Changing a nanobody against an SCP domain-containing protein

The target is an SCP domain-containing protein from Cylicocyclus nassatus, possibly a single domain of it: MLLLLMITVFLHTEEAATATCKLDATVVEAVTKSHNELRANVAKRNLSTAIFGDIPGSKTLFKLRYDCANEGLALATIGNKCKHSSIYMDKVGRGENFITYRLAKKPSLSKQKDLFAFAVEDWTDTVEEPLSSDVVYTDTSMEPFANMIYNKTLNFGCSFLFCNETSKVALACVYDNRPKEGEPLYWADSKNNAGCQKPGPCKKVIKGTDVNCDTTYGLCDQDPATTTTTTPQAADTTVSTDDTDE

The starting nanobody, numbered sequentially along its chain, is: QVQLVETGGGLVQAGGSLRLSCAASGRTISTYHIAWFRQAPGTEREFVALIYWDGSTKYADSVKGRFVISRDNDKNMAYLQMNSLKSEDTAIYYCGARAGSIDIPFWLLGLLRYWGQGTQVTVSS

This is the structural model for those sequences.
Amino acid sequence: MLLLLMITVFLHTEEAATATCKLDATVVEAVTKSHNELRANVAKRNLSTAIFGDIPGSKTLFKLRYDCANEGLALATIGNKCKHSSIYMDKVGRGENFITYRLAKKPSLSKQKDLFAFAVEDWTDTVEEPLSSDVVYTDTSMEPFANMIYNKTLNFGCSFLFCNETSKVALACVYDNRPKEGEPLYWADSKNNAGCQKPGPCKKVIKGTDVNCDTTYGLCDQDPATTTTTTPQAADTTVSTDDTDE
Amino acid sequence: QVQLVETGGGLVQAGGSLRLSCAASGRTISTYHIAWFRQAPGTEREFVALIYWDGSTKYADSVKGRFVISRDNDKNMAYLQMNSLKSEDTAIYYCGARAGSIDIPFWLLGLLRYWGQGTQVTVSS
């Protein structure tokens, strides 16, 4: 099974440059939004659930980008009867979230969007105890939450399978990094309520001219899904006429 | 983890009243939505009433005007006051709970994360 999964994954990754996601684009948008809204709430110190305690914000948390290769991995982890058989990607350092719901009929696209939002909330509700002010990952029972907000994860993908024979729907997401027990989930800033406000902190984490701060979300952004990737550095001519050499 | 225990079921004459209680433990329910479902023999579990974490409510048409759902976050309890009971109300009643900060689409109400073991309500004619 693991060997077959790895062969299937390698075949899909070899085609990643030309591949498209299998999940409907509007569902992709919805699940990406759900993840990034959660991360924005963490970054802004605005997490509304009472069980977290007063955890700090962060100036260096990035928006997640959706990735069709990770979607393929997520489908591979679901198994053919919506039974979590994958045992997940521990040897390749990837995080994975998995959940099933009992449903008699294949859900419509609108219901698929609802289910992914529902799953993100269920994965968040795995937090049983307040996090420390250092946000050190010590309680692995919250791994589904940790996977979604881990600062070193930049890409993810999700998949969905309806299993008529067992009257189940399975949802899975795979993240290109995995929180490590004993390490912080993100770089905390206990005095900040806005997340990032300028590109500078973001550039200390990932260097490049395409690294910016989305101040609406308070999240760093290196590859937004829209045409707004043309930052002031690229479109603003004031940099070239600036008298910094004076 | 949230654990839920229903109490207050029993035998009652048609037209009578019962008050069901849903006691929660393990975690405060202040940020949880609480719902009651019921199941008669040979039927699927059906929605009865929902109270959101903010106190707003929804009811199934068959019980609207007769049943009142409420919550007491300080006691970690939810209640279902059932008035003007009919023989059709005979069922096992379950409370369920789910954390969340957003409205739950009606079609998802049966997918709550935590459920009690149920309490029997029998309405005699």

All structures and binding effects described here are predicted by computation, and none is measured in a laboratory.

1. Is R98→H expected to make the nanobody bind better? In CDR3, R98 lies against target F118, hydrogen-bonds to its backbone and forms salt bridges with target E121 and D122. Prediction: yes, binding goes up. H98 still meets F118 and hydrogen-bonds to both acids, while binder S101 gains a backbone hydrogen bond to E121. A compact polar ring may fit here better than a long arginine. This candidate becomes the parent, the design on which further changes are made.

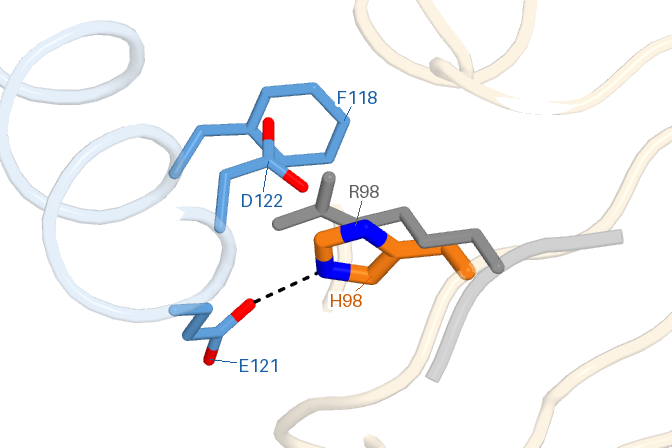
R98→H is shown with the old side chain gray, the new one orange, and target F118, E121 and D122 blue. Each close-up shows one of several predicted models, with close polar atoms joined by dashes; a bond that most other predictions lack is treated as absent in the text.

2. True or false: R27→S/Y32→W is predicted to bind less tightly than the parent? In CDR1, R27 touches target I51, hydrogen-bonds to the backbone of D125 and V127, and pairs with the charges of D125 and E128. Binder Y32 touches and hydrogen-bonds to D125. Prediction: true, far less tightly. No reliable binding arrangement emerges. Serine cannot replace the salt bridges and tryptophan lacks tyrosine's hydroxyl, so either change could be responsible.

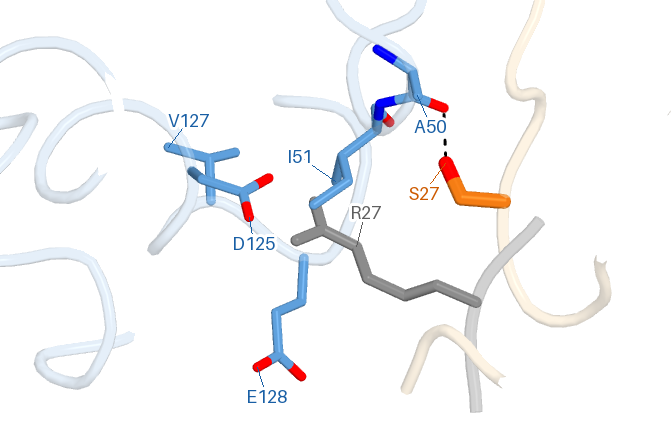
R27→S is shown with target A50, I51, D125, V127 and E128.

3. Is S101→T worth making? In CDR3, S101 hydrogen-bonds to target E121 through both backbone and side chain. Prediction: not for binding, which should stay about level. T101 only grazes E121, but binder I102 now rests against target A117 and E121, perhaps offsetting the lost bonds. The parent stays.

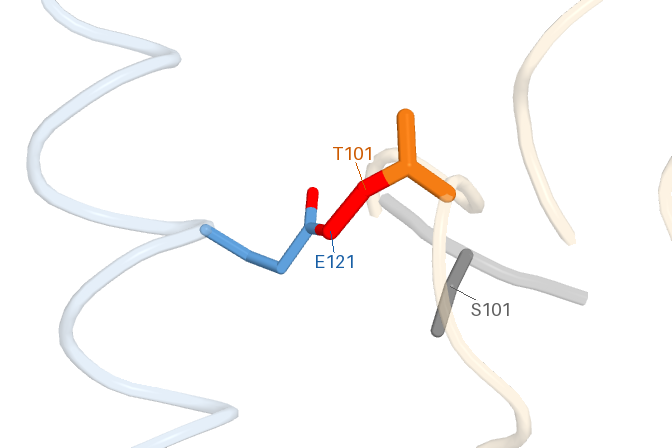
S101→T is shown with target E121.

4. How does L108→R rate as a change? This CDR3 leucine sits against target D114 and F118. Prediction: very harmful to binding, most likely. The complex cannot be modelled with confidence. Although arginine could in principle pair with D114, the surface beside F118 probably needs a nonpolar partner.

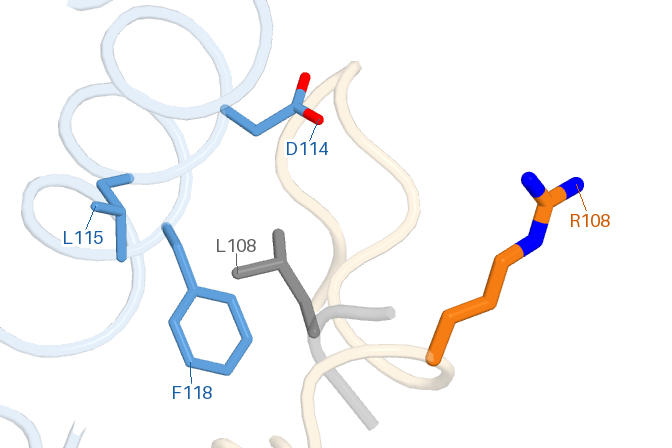
L108→R is overlaid on the parent's pose, with target D114, L115 and F118.

5. Is the binder improved by S101→L, which removes the hydroxyl that bonds to target E121? Prediction: it appears not; binding is about the same. L101 keeps the backbone bond and lies against target E121 and T124. Binder I102 gains contact with target A117 and a backbone bond to E121, while binder H98 trades its hydrogen bond to E121 for packing. Gains and losses seem to cancel, and the parent keeps serine.

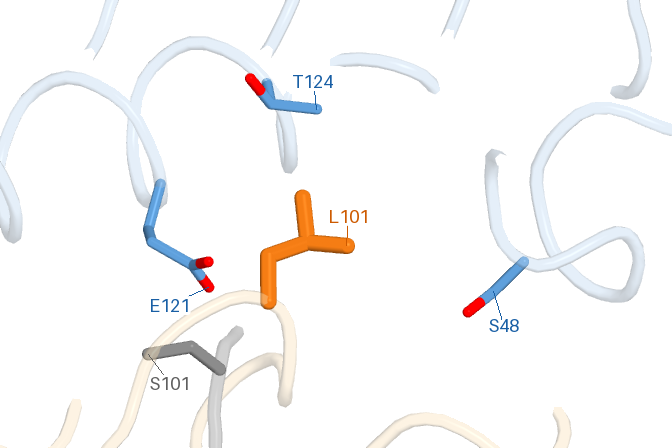
S101→L is shown with target S48, E121 and T124.

6. After G100→L/P105→L, how well does the nanobody bind? In the parent's CDR3, G100 brushes target E121 and P105 rests on target D114. Prediction: probably far less well than before. The candidate has no dependable placement on the target. Glycine permits unusual backbone angles and proline restricts them, so either replacement might distort the loop.

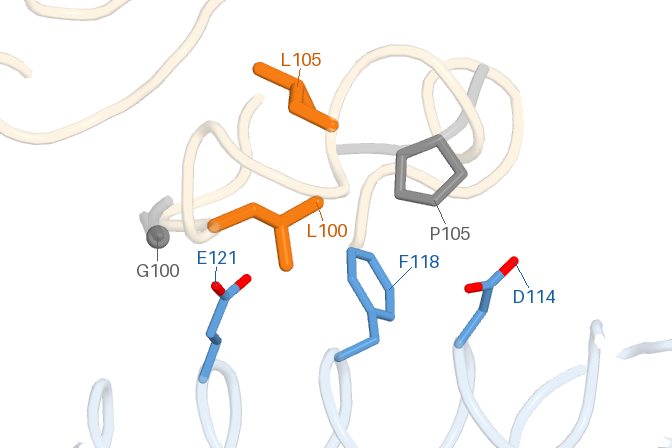
G100→L/P105→L is overlaid on the parent's pose, with target D114, F118 and E121.

7. Does H98→N strengthen the predicted binding? Binder H98 touches target F118 and hydrogen-bonds to E121 and D122. Prediction: no, binding is much worse, and no convincing complex emerges. Asparagine can also form hydrogen bonds, but it is smaller and has no ring. Histidine's advantage over arginine therefore seems to involve its shape and reach as well as its compactness.

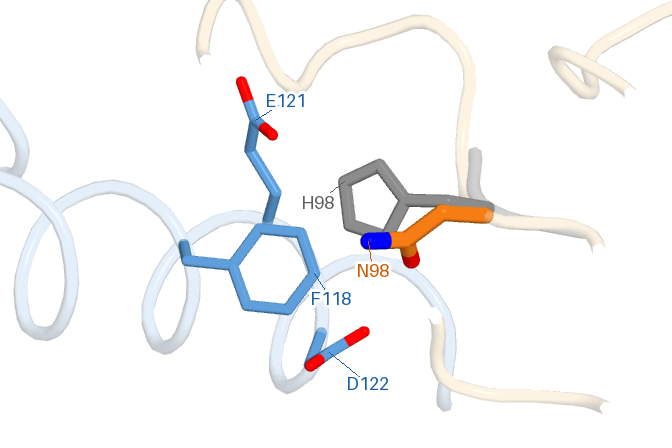
H98→N is overlaid on the parent's pose, with target F118, E121 and D122.

8. True or false: S101→A/G110→P is predicted to bind less tightly than the parent? Binder S101 bonds to target E121, whereas G110, also in CDR3, has no lasting target contact. Prediction: false; it is expected to bind more tightly. A101 keeps the backbone bond, P110 makes no steady contact, and framework Q1 gains packing against target E128. The serine hydroxyl looks dispensable and proline may stiffen the loop, but neither change can be credited alone. Both enter the parent.

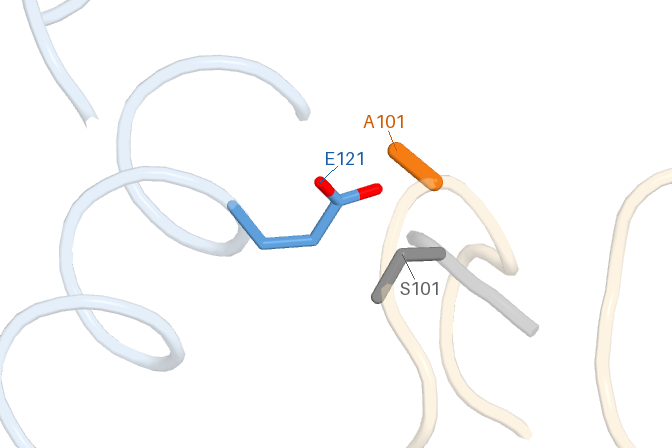
S101→A is shown with target E121.

9. Is P105→R/L108→E worth making? Both binder residues touch target D114, and L108 also meets F118. Prediction: probably not; binding falls steeply. The nanobody's position becomes uncertain. Glutamate may be repelled by D114, and losing proline may loosen the loop. Both charges at 108 now accompany large predicted losses, consistent with a nonpolar site, although the two changes here cannot be separated.

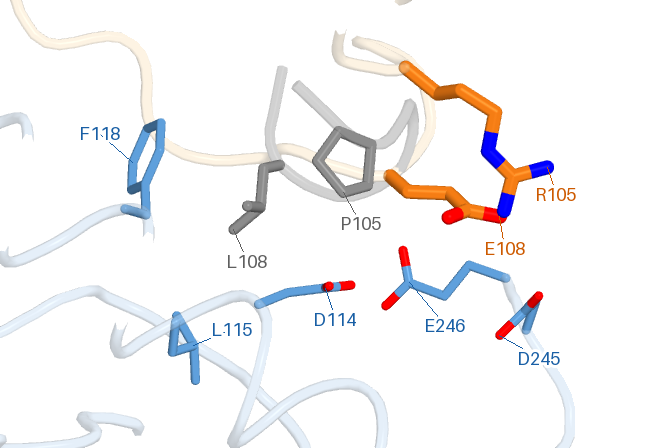
P105→R/L108→E is overlaid on the parent's pose, with target D114, L115, F118, D245 and E246.

10. How does W107→D/R113→Y rate? In CDR3, W107 lies against target L103, K111, D114 and L115 and hydrogen-bonds to D114. Binder R113 forms a salt bridge with target D125 and bonds to the backbone of D122 and D125. Prediction: most likely very harmful to binding. No trustworthy arrangement is found. Losing a broad ring, losing a positive charge and adding an acid near an acidic helix could each contribute.

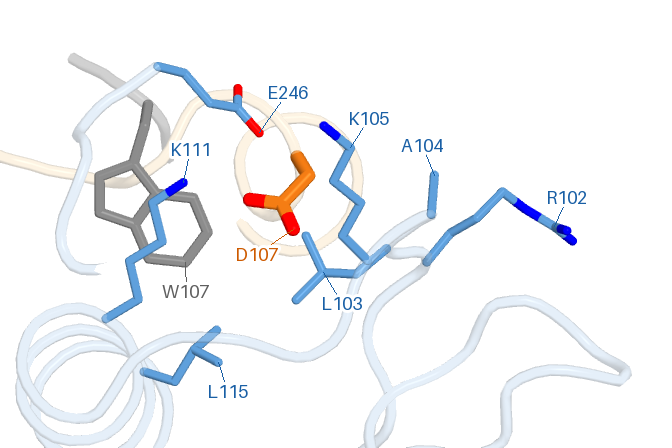
W107→D is overlaid on the parent's pose, with target residues including L103, K111 and L115.

11. Is the binder improved by K58→N/I102→N? K58 in CDR2 has no persistent target contact, and I102 in CDR3 only skims target A117, F118 and E121. Prediction: it appears so; binding strengthens. Neither asparagine holds a contact, but binder L112 now settles against target F118. A small adjustment of CDR3 may explain the gain, though which change drives it is unknown. Both are carried forward.

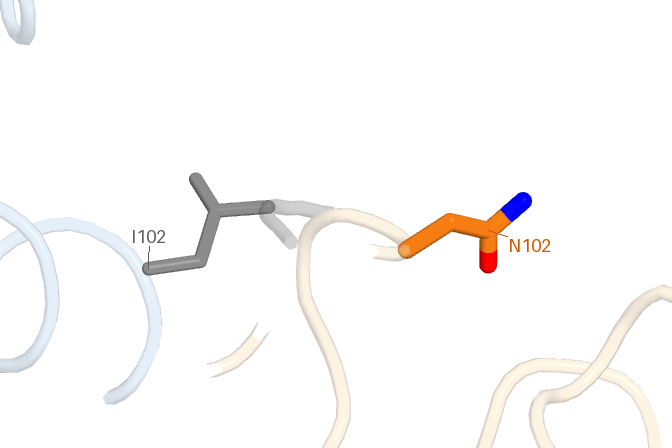
I102→N is shown with the previous binder overlaid on the new pose and no target residue near enough to draw.

12. After A101→E/F106→L, how well does the nanobody bind? The backbone of binder A101 bonds to target E121, while F106 in CDR3 has no regular target partner. Prediction: probably far less well. The binder shifts, and neither new residue keeps a contact. Binder Y32 loses its packing with target D125, and binder H98 its bond to target D122. Repulsion between E101 and E121 is plausible, given that threonine and leucine are tolerated at 101, but F106 may also support the loop.

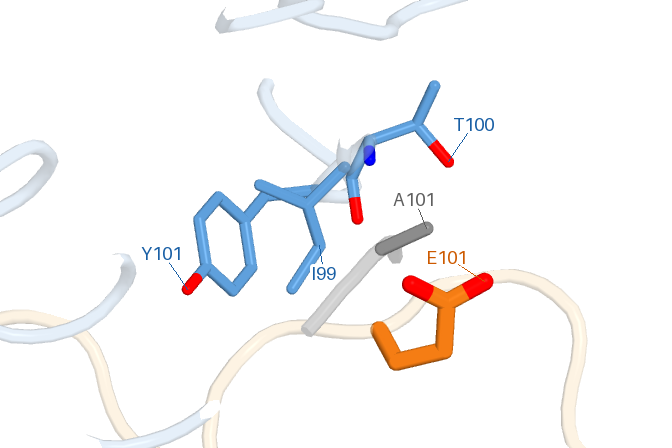
A101→E is shown with the parent overlaid on the new pose, beside target I99, T100 and Y101.

13. Does W53→R/I104→V make the predicted binding better? Neither W53 in CDR2 nor I104 in CDR3 consistently touches the target. Prediction: no, the candidate is expected to bind worse. The replacements make no lasting contacts either, so the contacts do not explain the loss.

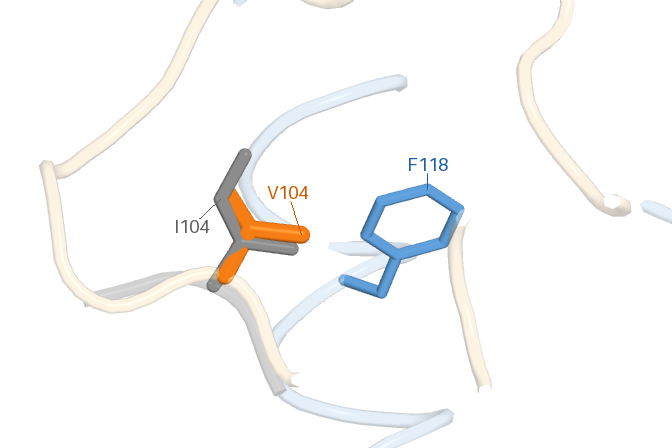
I104→V is shown with target F118.

14. True or false: S30→A, at a CDR1 position without a stable target contact, is predicted to weaken binding? Prediction: false; binding is roughly equal. Alanine finds no partner either, suggesting that the hydroxyl contributes little. The parent is kept.

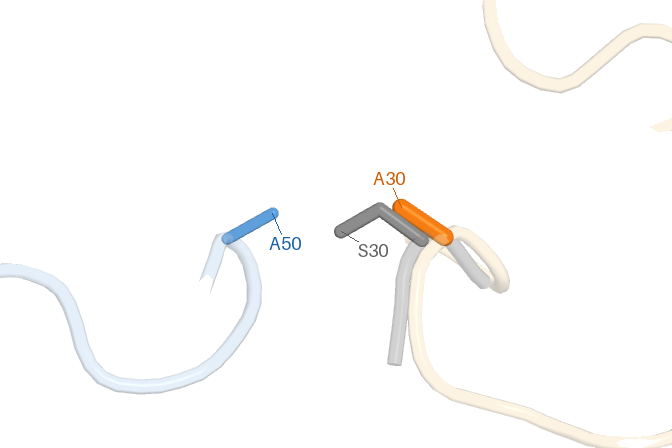
S30→A is shown with target A50.

15. Is T28→S worthwhile? This CDR1 threonine lightly brushes target A50. Prediction: not for binding; little difference is expected. Serine loses that faint contact, which probably matters little, and the change is not kept.

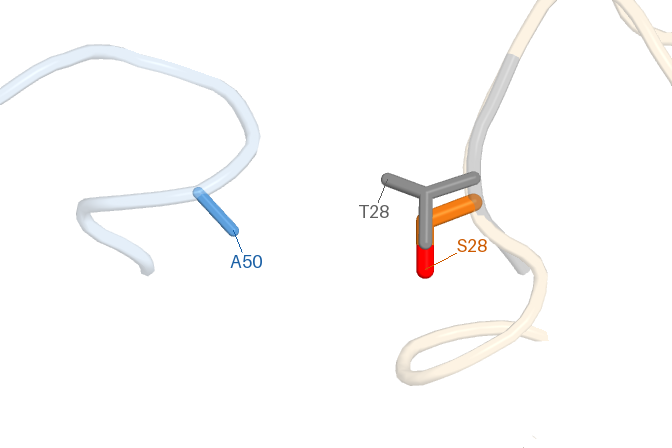
T28→S is shown with target A50.

16. How does G100→K rate, given that binder G100 just reaches target E121? Prediction: harmful to binding, most likely. Lysine also only grazes E121 and forms no salt bridge. The binder loses Y32's packing with target D125, H98's bond to target D122 and A101's backbone bond to E121. A large side chain here may disturb the loop, which would also fit the candidate containing G100→L.

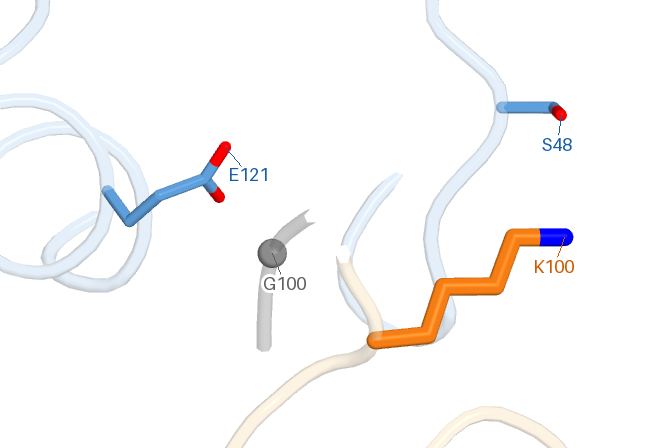
G100→K is shown with target S48 and E121.

The best design is candidate 11, which carries K58→N/R98→H/S101→A/I102→N/G110→P. Its interface is confidently modelled, and it is predicted to bind far better than the starting nanobody.

Its sequence is: QVQLVETGGGLVQAGGSLRLSCAASGRTISTYHIAWFRQAPGTEREFVALIYWDGSTNYADSVKGRFVISRDNDKNMAYLQMNSLKSEDTAIYYCGAHAGANDIPFWLLPLLRYWGQGTQVTVSS

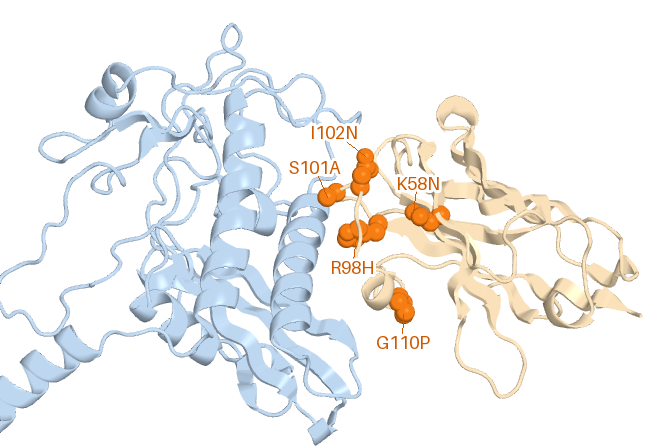
The final complex is shown with the target pale blue, the binder pale orange and the side chains that differ from the start as orange spheres.

What, then, does this target want? The predictions favor a nonpolar CDR3 surface, with binder P105, W107, L108 and L112 covering the target helix around D114, L115 and F118, and binder L111 meeting target Y101. They favor polar partners for the target's acids: histidine at binder 98 for E121 and D122, the backbone of an uncharged residue at 101 for E121, arginine at 27 for D125 and E128, tyrosines at 32 and 114 for D125, and arginine at 113 for the backbone of D122. Single changes support the side-chain preferences at 98 and 108, while most others rest on paired changes or modelled contacts.

Around these contacts, the predictions favor binder G100 and the pairs A101/P110 and N58/N102. They argue against charge at 108, bulk at 100 and, less certainly, acids at 101 or 107. They also suggest that a nearby target acid is not reason enough to add a positive charge, and that residues with no direct contact can still affect predicted binding.